The target is Ferrous iron transport protein A from Bifidobacterium.

Target sequence: MSNQKFRSTPGRAPAGQTPDGKPLTVRDCPLHVDATITGIRLDPQHRFRMLELGLRVGTTIRVTQRSNAGGRVVARGPERIALDGQTAASILLNLK

Starting nanobody, numbered sequentially along the chain: EVQLVESGGGLVQAGGSLRLSCVASGITSSIWVLAWYRQPPGNERDWVATIVRTGTAYADSVKGRFTVSRDNAKNTLYLQMNSLEPEDTATYYCWDHFRKIWGQGTLVTVSS

Predicted starting complex, target first:
Amino acid sequence: MSNQKFRSTPGRAPAGQTPDGKPLTVRDCPLHVDATITGIRLDPQHRFRMLELGLRVGTTIRVTQRSNAGGRVVARGPERIALDGQTAASILLNLK
Amino acid sequence: EVQLVESGGGLVQAGGSLRLSCVASGITSSIWVLAWYRQPPGNERDWVATIVRTGTAYADSVKGRFTVSRDNAKNTLYLQMNSLEPEDTATYYCWDHFRKIWGQGTLVTVSS
Repeated sequence: MSNQKFRSTPGRAPAGQTPDGKPLTVRDCPLHVDATITGIRLDPQHRFRMLELGLRVGTTIRVTQRSNAGGRVVARGPERIALDGQTAASILLNLK
Repeated sequence: EVQLVESGGGLVQAGGSLRLSCVASGITSSIWVLAWYRQPPGNERDWVATIVRTGTAYADSVKGRFTVSRDNAKNTLYLQMNSLEPEDTATYYCWDHFRKIWGQGTLVTVSS
């Protein structure tokens, strides 16, 4: 029996995943808490539009509202940006 | 499966304090986002506070008076409510964001 130190990491799960191991996105983000963008899985034209809105890898946002068809409103500092459901599902996050 | 059970509600005088508990029973992962909501009589559920692994967030109406915390060893979420006002009268619910599970609720009545 190997009861010597089972070297498990304390039970802290990765901040960028849901409990079932899927990537966390703006669509799945808890409301009212800070999160950091880690990826934007959109075609180049839509990714450029996100950059114009100040949404890039490393940006801290907070999801403040849910809207129709899976849409989300995100806060970036004083600005509020409405994202449709497909876009929200394409922006990857880590919880801070 | 996970179940959430709230406790600690009751009748309290304005200015008083209560501490609510929400025990998560069953198998829980270390990835969880828990929140408190409240439903005043005849009204919709309102968000109160959220705890994530790295921090907490509060509704403006409770900032400075309410504190959310958790005890990971007991899988328990707490809501410390101080300086209670009659407007805090509501059924308080625990919510597991990722599992989409509500607790049964615990009634808090604040008398003037």

All structures and changes in binding described here are computed predictions, not laboratory measurements.

The first mutant is F98W in CDR3, where the binder's Phe98 rests against target Thr18, Pro19 and Leu24. This variant is predicted to bind far better, and it becomes the incumbent, the design to beat. Trp98 keeps target Thr18 and Pro19 and trades Leu24 for Asp20 and Asp28, while binder Trp32 picks up target Leu24 and Pro30. The larger ring probably covers this proline-rich surface more fully.

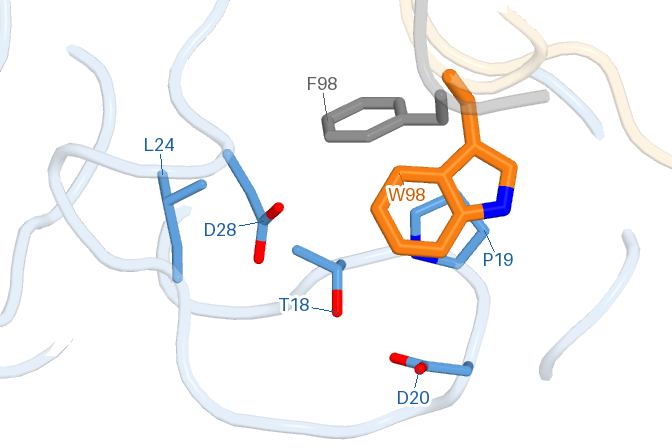
F98W, with the old side chain gray, the new one orange, and target Thr18, Pro19, Asp20, Leu24 and Asp28 blue. Throughout, dashed lines are the polar contacts of just the one model drawn; only those that persist from model to model count as bonds in the text.

G55Q replaces a CDR2 glycine that has no stable contact with the target. With this replacement, binding should strengthen, and it is carried forward. Gln55 lies against target Asp34 and Lys96 and hydrogen-bonds to the Asp34 backbone, and binder Arg53 gains a bond to the Lys96 backbone. A long polar side chain seems to span a gap that glycine leaves open.

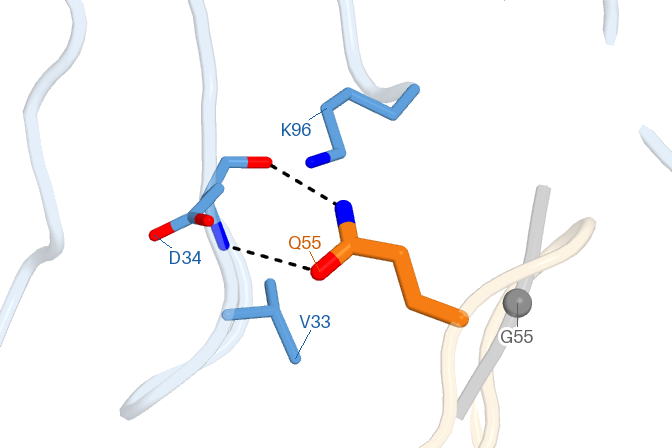
G55Q beside target Val33, Asp34 and Lys96.

S30L changes a CDR1 serine that only grazes target Thr9. The mutant roughly keeps its predicted affinity, so the incumbent stays. Leu30 settles against target Pro10, Gly11 and Arg12, but these added contacts bring no evident benefit, perhaps because that stretch is flexible.

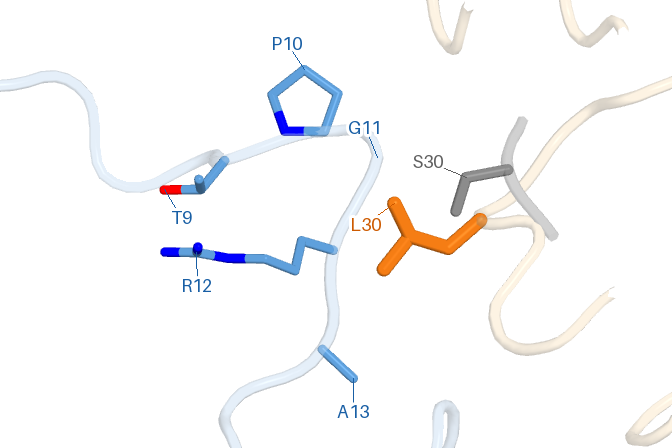
S30L alongside the target segment from Thr9 to Ala13.

The next mutant combines R53Y, T54Q and A57L in CDR2 with W98S in CDR3. Binder Arg53 touches target Ala15 and Leu95 and hydrogen-bonds to the backbone of Ala13 and Lys96, the latter shared with binder Thr54. Ala57 skims target His32 and Val33, and Trp98 covers target Thr18, Pro19 and Asp20. The prediction is for far worse binding. No reliable pose emerges, so there are no new contacts to read. Losing the tryptophan is a plausible cause, though it is not isolated.

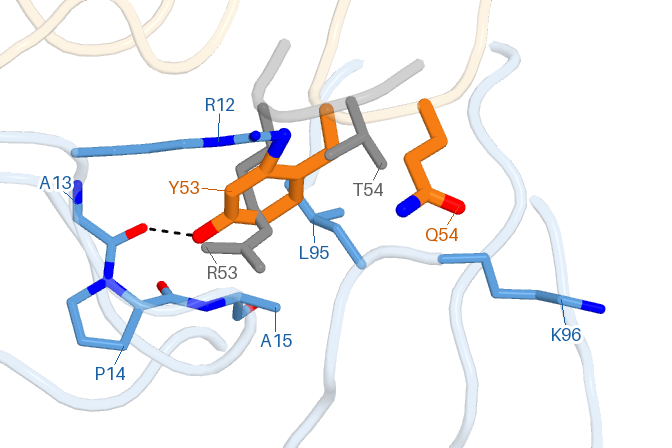
R53Y and T54Q with target Arg12 to Ala15, Leu95 and Lys96.

S29T and S30A in CDR1 come with T54L in CDR2 and K100N in CDR3. Ser29 has no regular partner, Ser30 grazes target Thr9, Thr54 bonds to the target's Lys96 backbone, and Lys100 sits near the similarly charged target Arg66. Binding should persist about unchanged, and the incumbent stands. Ala30 meets target Pro10 and binder Trp95 meets target Leu31, while Thr29 stays free and Leu54 and Asn100 only brush their old neighbours. Relief of repulsion may offset the lost hydrogen bond, or neither may matter much.

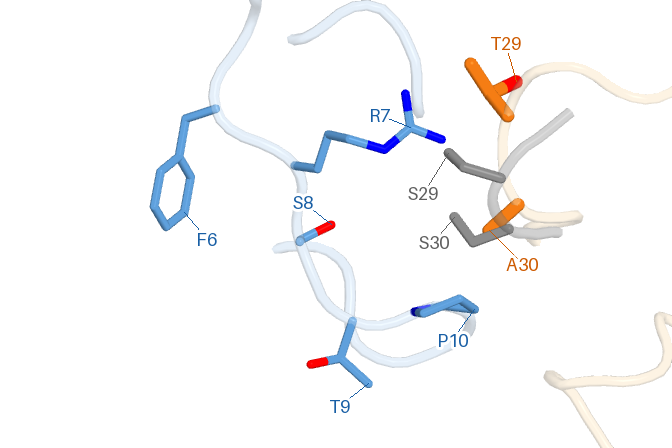
S30A and S29T near the target segment from Phe6 to Pro10.

W32D and V33A in CDR1 are combined with T54S and A57T in CDR2. Binder Trp32 spreads over target Thr18, Pro19, Leu24, Pro30 and Leu95, and binder Val33 also touches that Pro30. Thr54 bonds to the target's Lys96 backbone, and Ala57 skims target His32 and Val33. This mutant gains predicted affinity and becomes the incumbent.

The pose shifts, with Asp32 forming a salt bridge to target Arg12 and Thr57 a hydrogen bond to the target's His32 backbone. Ala33 and Ser54 make only faint contact, while binder Val52 and His97 gain target Pro30 and Cys29, respectively. A slimmer CDR1 with a complementary charge may let the loops seat better, but no single replacement can take the credit.

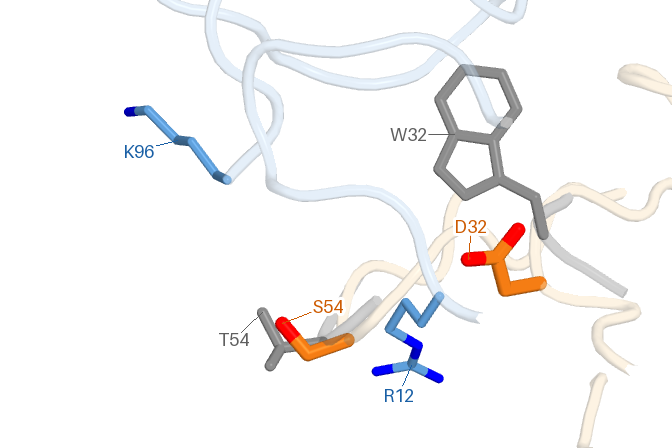
W32D and T54S with target Arg12 and Lys96, the old binder laid onto the new pose.

S54L, Q55N and T57N in CDR2 come with H97F in CDR3. Ser54 brushes target Lys96, Gln55 holds target Val33 and Asp34, and Thr57 bonds to target His32. His97 lies against target Cys29 and Pro30 and hydrogen-bonds to Arg66 and the Asp28 backbone. This variant is modelled as binding far worse. Leu54 loses touch, Asn55 switches to the target's Lys96 backbone, and Asn57 keeps the His32 bond. Phe97 meets target Pro30 and Leu31 without histidine's hydrogen bonds. The polar contacts lost at 55 and 97 are both reasonable suspects.

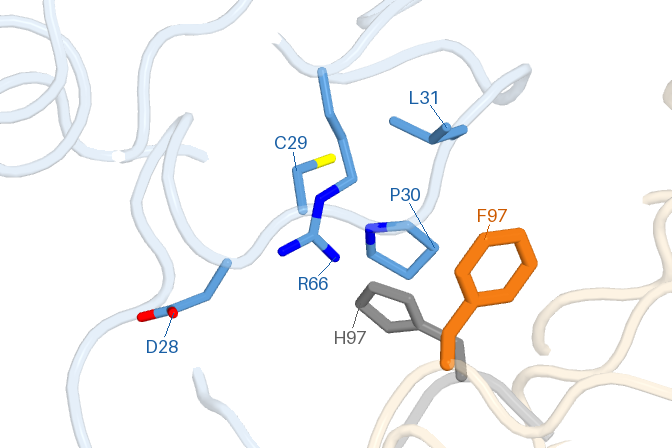
H97F among target Asp28, Cys29, Pro30, Leu31 and Arg66.

S29A removes the hydroxyl from a CDR1 serine that just reaches target Gly11. Binding should stay much as it is, so the replacement is not kept. Ala29 has no lasting contact and binder Ser30 meets Gly11 instead, which suggests that the hydroxyl contributes little.

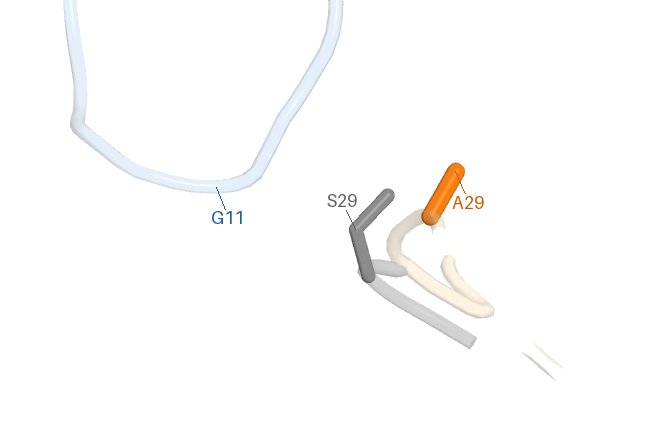
S29A near target Gly11.

Q55T shortens the CDR2 glutamine that lies along target Val33 and Asp34 and bonds to the latter's backbone. The mutant loses predicted affinity. Thr55 only skims target Val33 and Lys96, and a new bond from binder Ser30 to the target's Gly11 backbone does not compensate. Threonine is probably too short to reach Asp34.

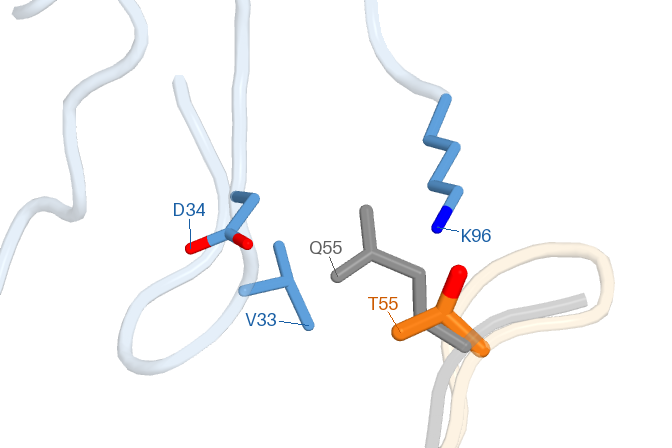
Q55T beside target Val33, Asp34 and Lys96.

S30D, D32F, T50I and W98R span all three CDRs. Ser30 grazes target Gly11, Asp32 pairs with target Arg12, Thr50 touches target Val33, and Trp98 covers target Thr18, Pro19, Leu24 and Pro30. The expected result is far worse binding, and the binder cannot be placed with confidence. Removing the salt bridge and putting a charge on a largely nonpolar patch could each contribute.

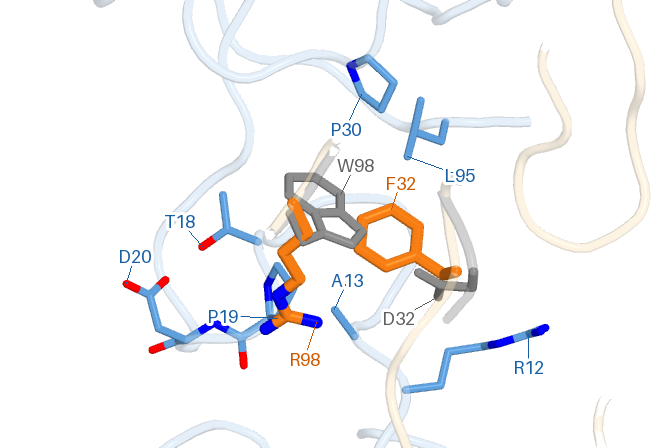
W98R and D32F, laid onto the earlier design's pose, with target residues including Arg12, Thr18, Pro19 and Pro30.

S29N, S30M and A33T in CDR1 accompany K100W in CDR3. Both serines brush target Gly11, Ala33 just reaches target Pro30, and Lys100 is near target Arg66. With these applied, binding should weaken. Asn29 grazes target Ser8 and Pro10, Met30 is free, Thr33 presses on target Pro30 and Trp100 lies against Arg66. Binder His97 loses target Cys29, possibly because added bulk at 33 or 100 disturbs its seating.

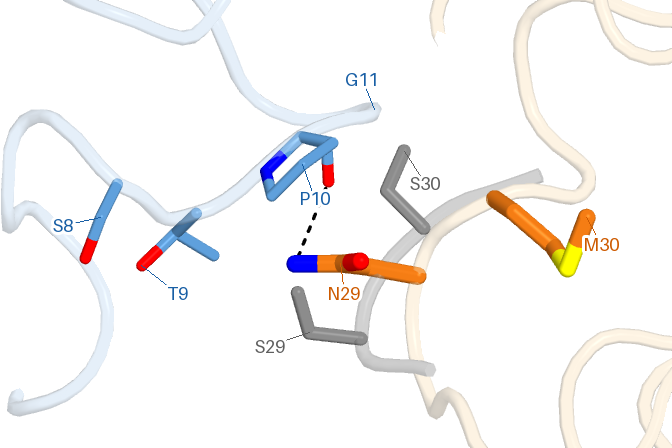
S30M and S29N by the target segment from Ser8 to Gly11.

S29E in CDR1 joins R53D, S54Q and T57Y in CDR2. Ser29 and Ser54 lightly touch target Gly11 and Lys96, respectively, and Thr57 bonds to target His32. Arg53, though close to the positive target Arg12, bonds to the target's Ala13 backbone and contacts Ala15 and Leu95. The mutant loses computed affinity. Asp53 makes a salt bridge with Arg12 and Tyr57 reaches target Val33, Asp34 and Arg62, while Glu29 and Gln54 are unengaged. But the pose shifts and binder Gln55 loses its hold on Val33 and Asp34, so the lost backbone bonds may outweigh the new charge pair.

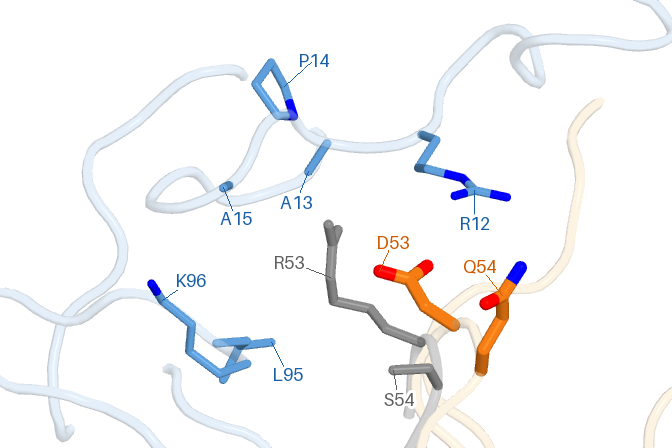
R53D and S54Q with target Arg12 to Ala15, Leu95 and Lys96.

V52M lengthens a CDR2 valine that sits against target Pro30 and Val33. This variant is predicted to bind worse. Met52 keeps target Val33 but exchanges Pro30 for Leu95, and in the shifted pose binder His97 loses target Cys29 and Trp98 loses target Leu24. The longer side chain seems to unsettle the fit of CDR3.

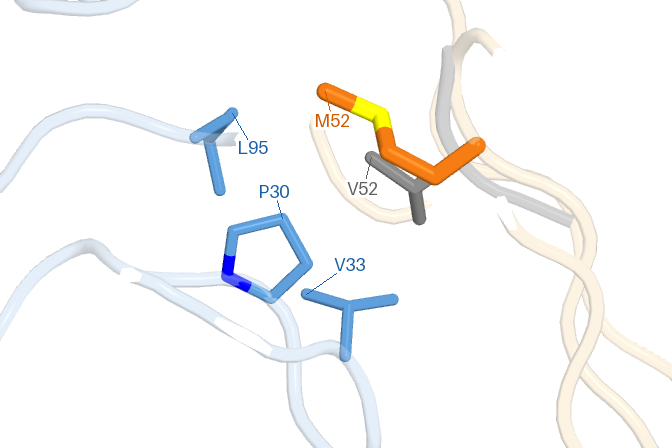
V52M among target Pro30, Val33 and Leu95.

A33W enlarges the CDR1 alanine that just reaches target Pro30. With tryptophan there, binding should weaken. Trp33 spreads across target Thr18, Pro19, Leu24, Pro30 and Leu95, but the pose moves and binder Trp98 gives up target Leu24 and Pro30 while gaining Asp20. The two rings appear to compete for one patch.

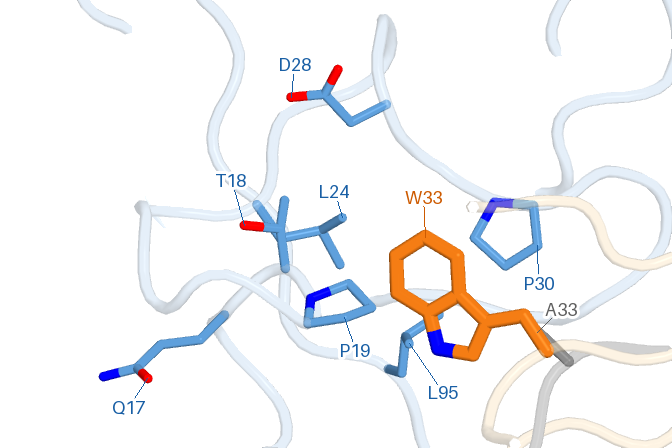
A33W with target residues including Thr18, Pro19, Leu24, Pro30 and Leu95.

S29Q, S30T and A33I in CDR1 come with H97Y in CDR3. The serines skim target Gly11, Ala33 skims target Pro30, and His97 engages target Asp28, Cys29, Pro30 and Arg66. The mutant loses a great deal of predicted affinity. Gln29 and Thr30 remain peripheral, and Tyr97 keeps all of histidine's partners, so its contacts do not explain the drop. Ile33 leans on target Pro30 while binder Val52 and Trp98 lose it, which suggests crowding without clearing the tyrosine.

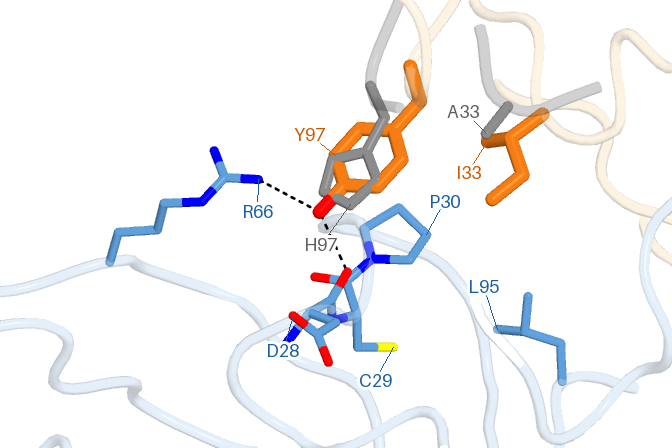
H97Y and A33I with target Asp28, Cys29, Pro30, Arg66 and Leu95.

Next come S30N in CDR1, Q55N and T57A in CDR2, and R99K in CDR3. Ser30 grazes target Gly11, Gln55 and Thr57 bond to the target backbone at Asp34 and His32, and Arg99 has no consistent partner. The modelled binding is worse. Asn30 meets target Pro19, Asn55 turns to the target's Lys96 backbone, Ala57 only brushes target His32 and Val33, and Lys99 stays free. Giving up the bonds to Asp34 and His32 is the likeliest cost.

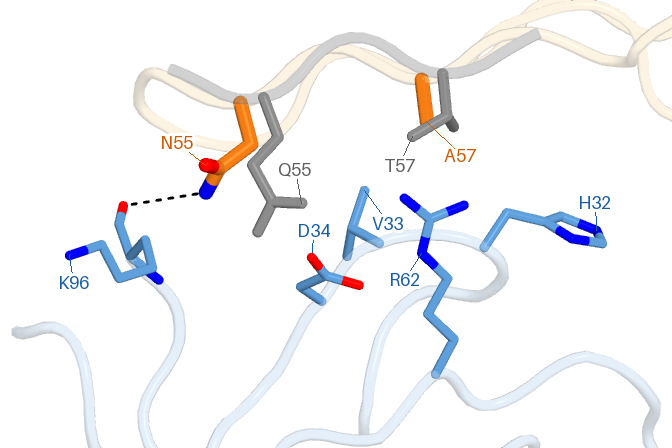
Q55N and T57A with target His32, Val33, Asp34, Arg62 and Lys96.

S30N alone replaces the CDR1 serine that grazes target Gly11. Binding should hold about steady, leaving the incumbent in place. Asn30 again meets target Pro19, so the previous mutant's loss probably comes from its other replacements.

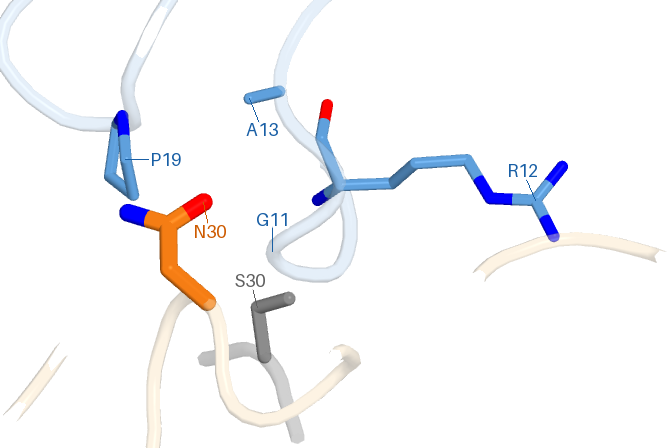
S30N near target Gly11, Arg12, Ala13 and Pro19.

S29H puts a ring on the neighbouring CDR1 position, where serine also brushes target Gly11. The mutant keeps about the same predicted affinity and is not adopted. His29 finds no stable partner, as one would expect at the rim of an interface.

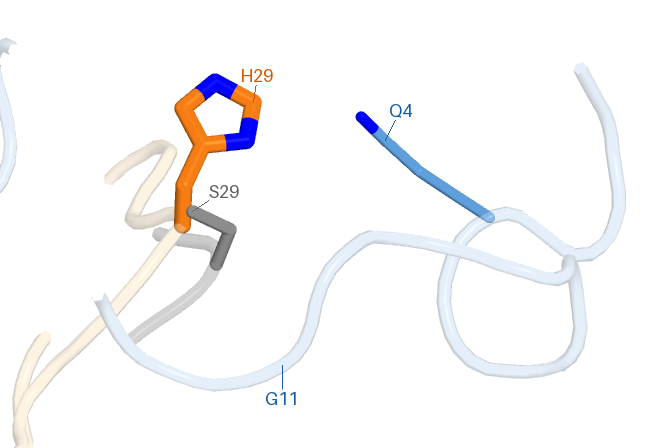
S29H with target Gln4 and Gly11.

S30W exchanges CDR1 Ser30, with its faint touch on target Gly11, for tryptophan. This variant is predicted to bind about as well as the incumbent, which stays. Trp30 only skims target Thr9 and Gly11, and presumably remains mostly in solvent.

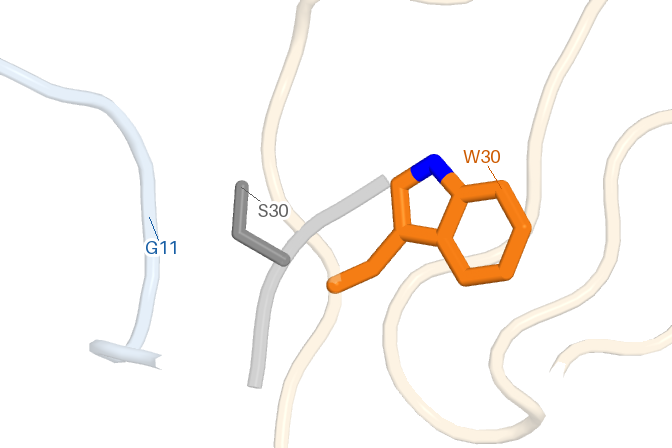
S30W near target Gly11.

The best design overall carries W32D, V33A, T54S, G55Q, A57T and F98W. It is predicted to bind far better than the starting nanobody, with a confidently modelled interface.

Final sequence: EVQLVESGGGLVQAGGSLRLSCVASGITSSIDALAWYRQPPGNERDWVATIVRSQTTYADSVKGRFTVSRDNAKNTLYLQMNSLEPEDTATYYCWDHWRKIWGQGTLVTVSS

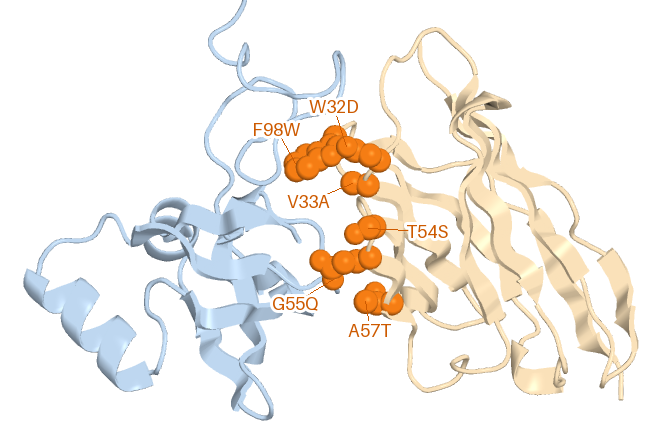
The whole final complex, with the target pale blue, the binder pale orange and the side chains that differ from the start as orange spheres.

For this target, the predictions favor a large aromatic ring over its Thr18, Pro19, Leu24 and Pro30, supplied by binder Trp98, and a polar side chain long enough to reach its Asp34 backbone, supplied by binder Gln55. Single replacements support both, and they also favor compact residues beside target Pro30: valine over methionine at binder position 52, and alanine over tryptophan at 33.

On the less direct evidence of combined replacements, the predictions favor binder Asp32 opposite target Arg12, Thr57 and Arg53 bonding to the target backbone at His32 and Ala13, and His97 bridging target Asp28 and Arg66. Binder positions 29 and 30 tolerate varied side chains with no predicted gain. The changes to avoid are shortening Gln55, stripping the ring from position 98, and adding bulk around target Pro30, where a new contact can come at the expense of those the binder already makes.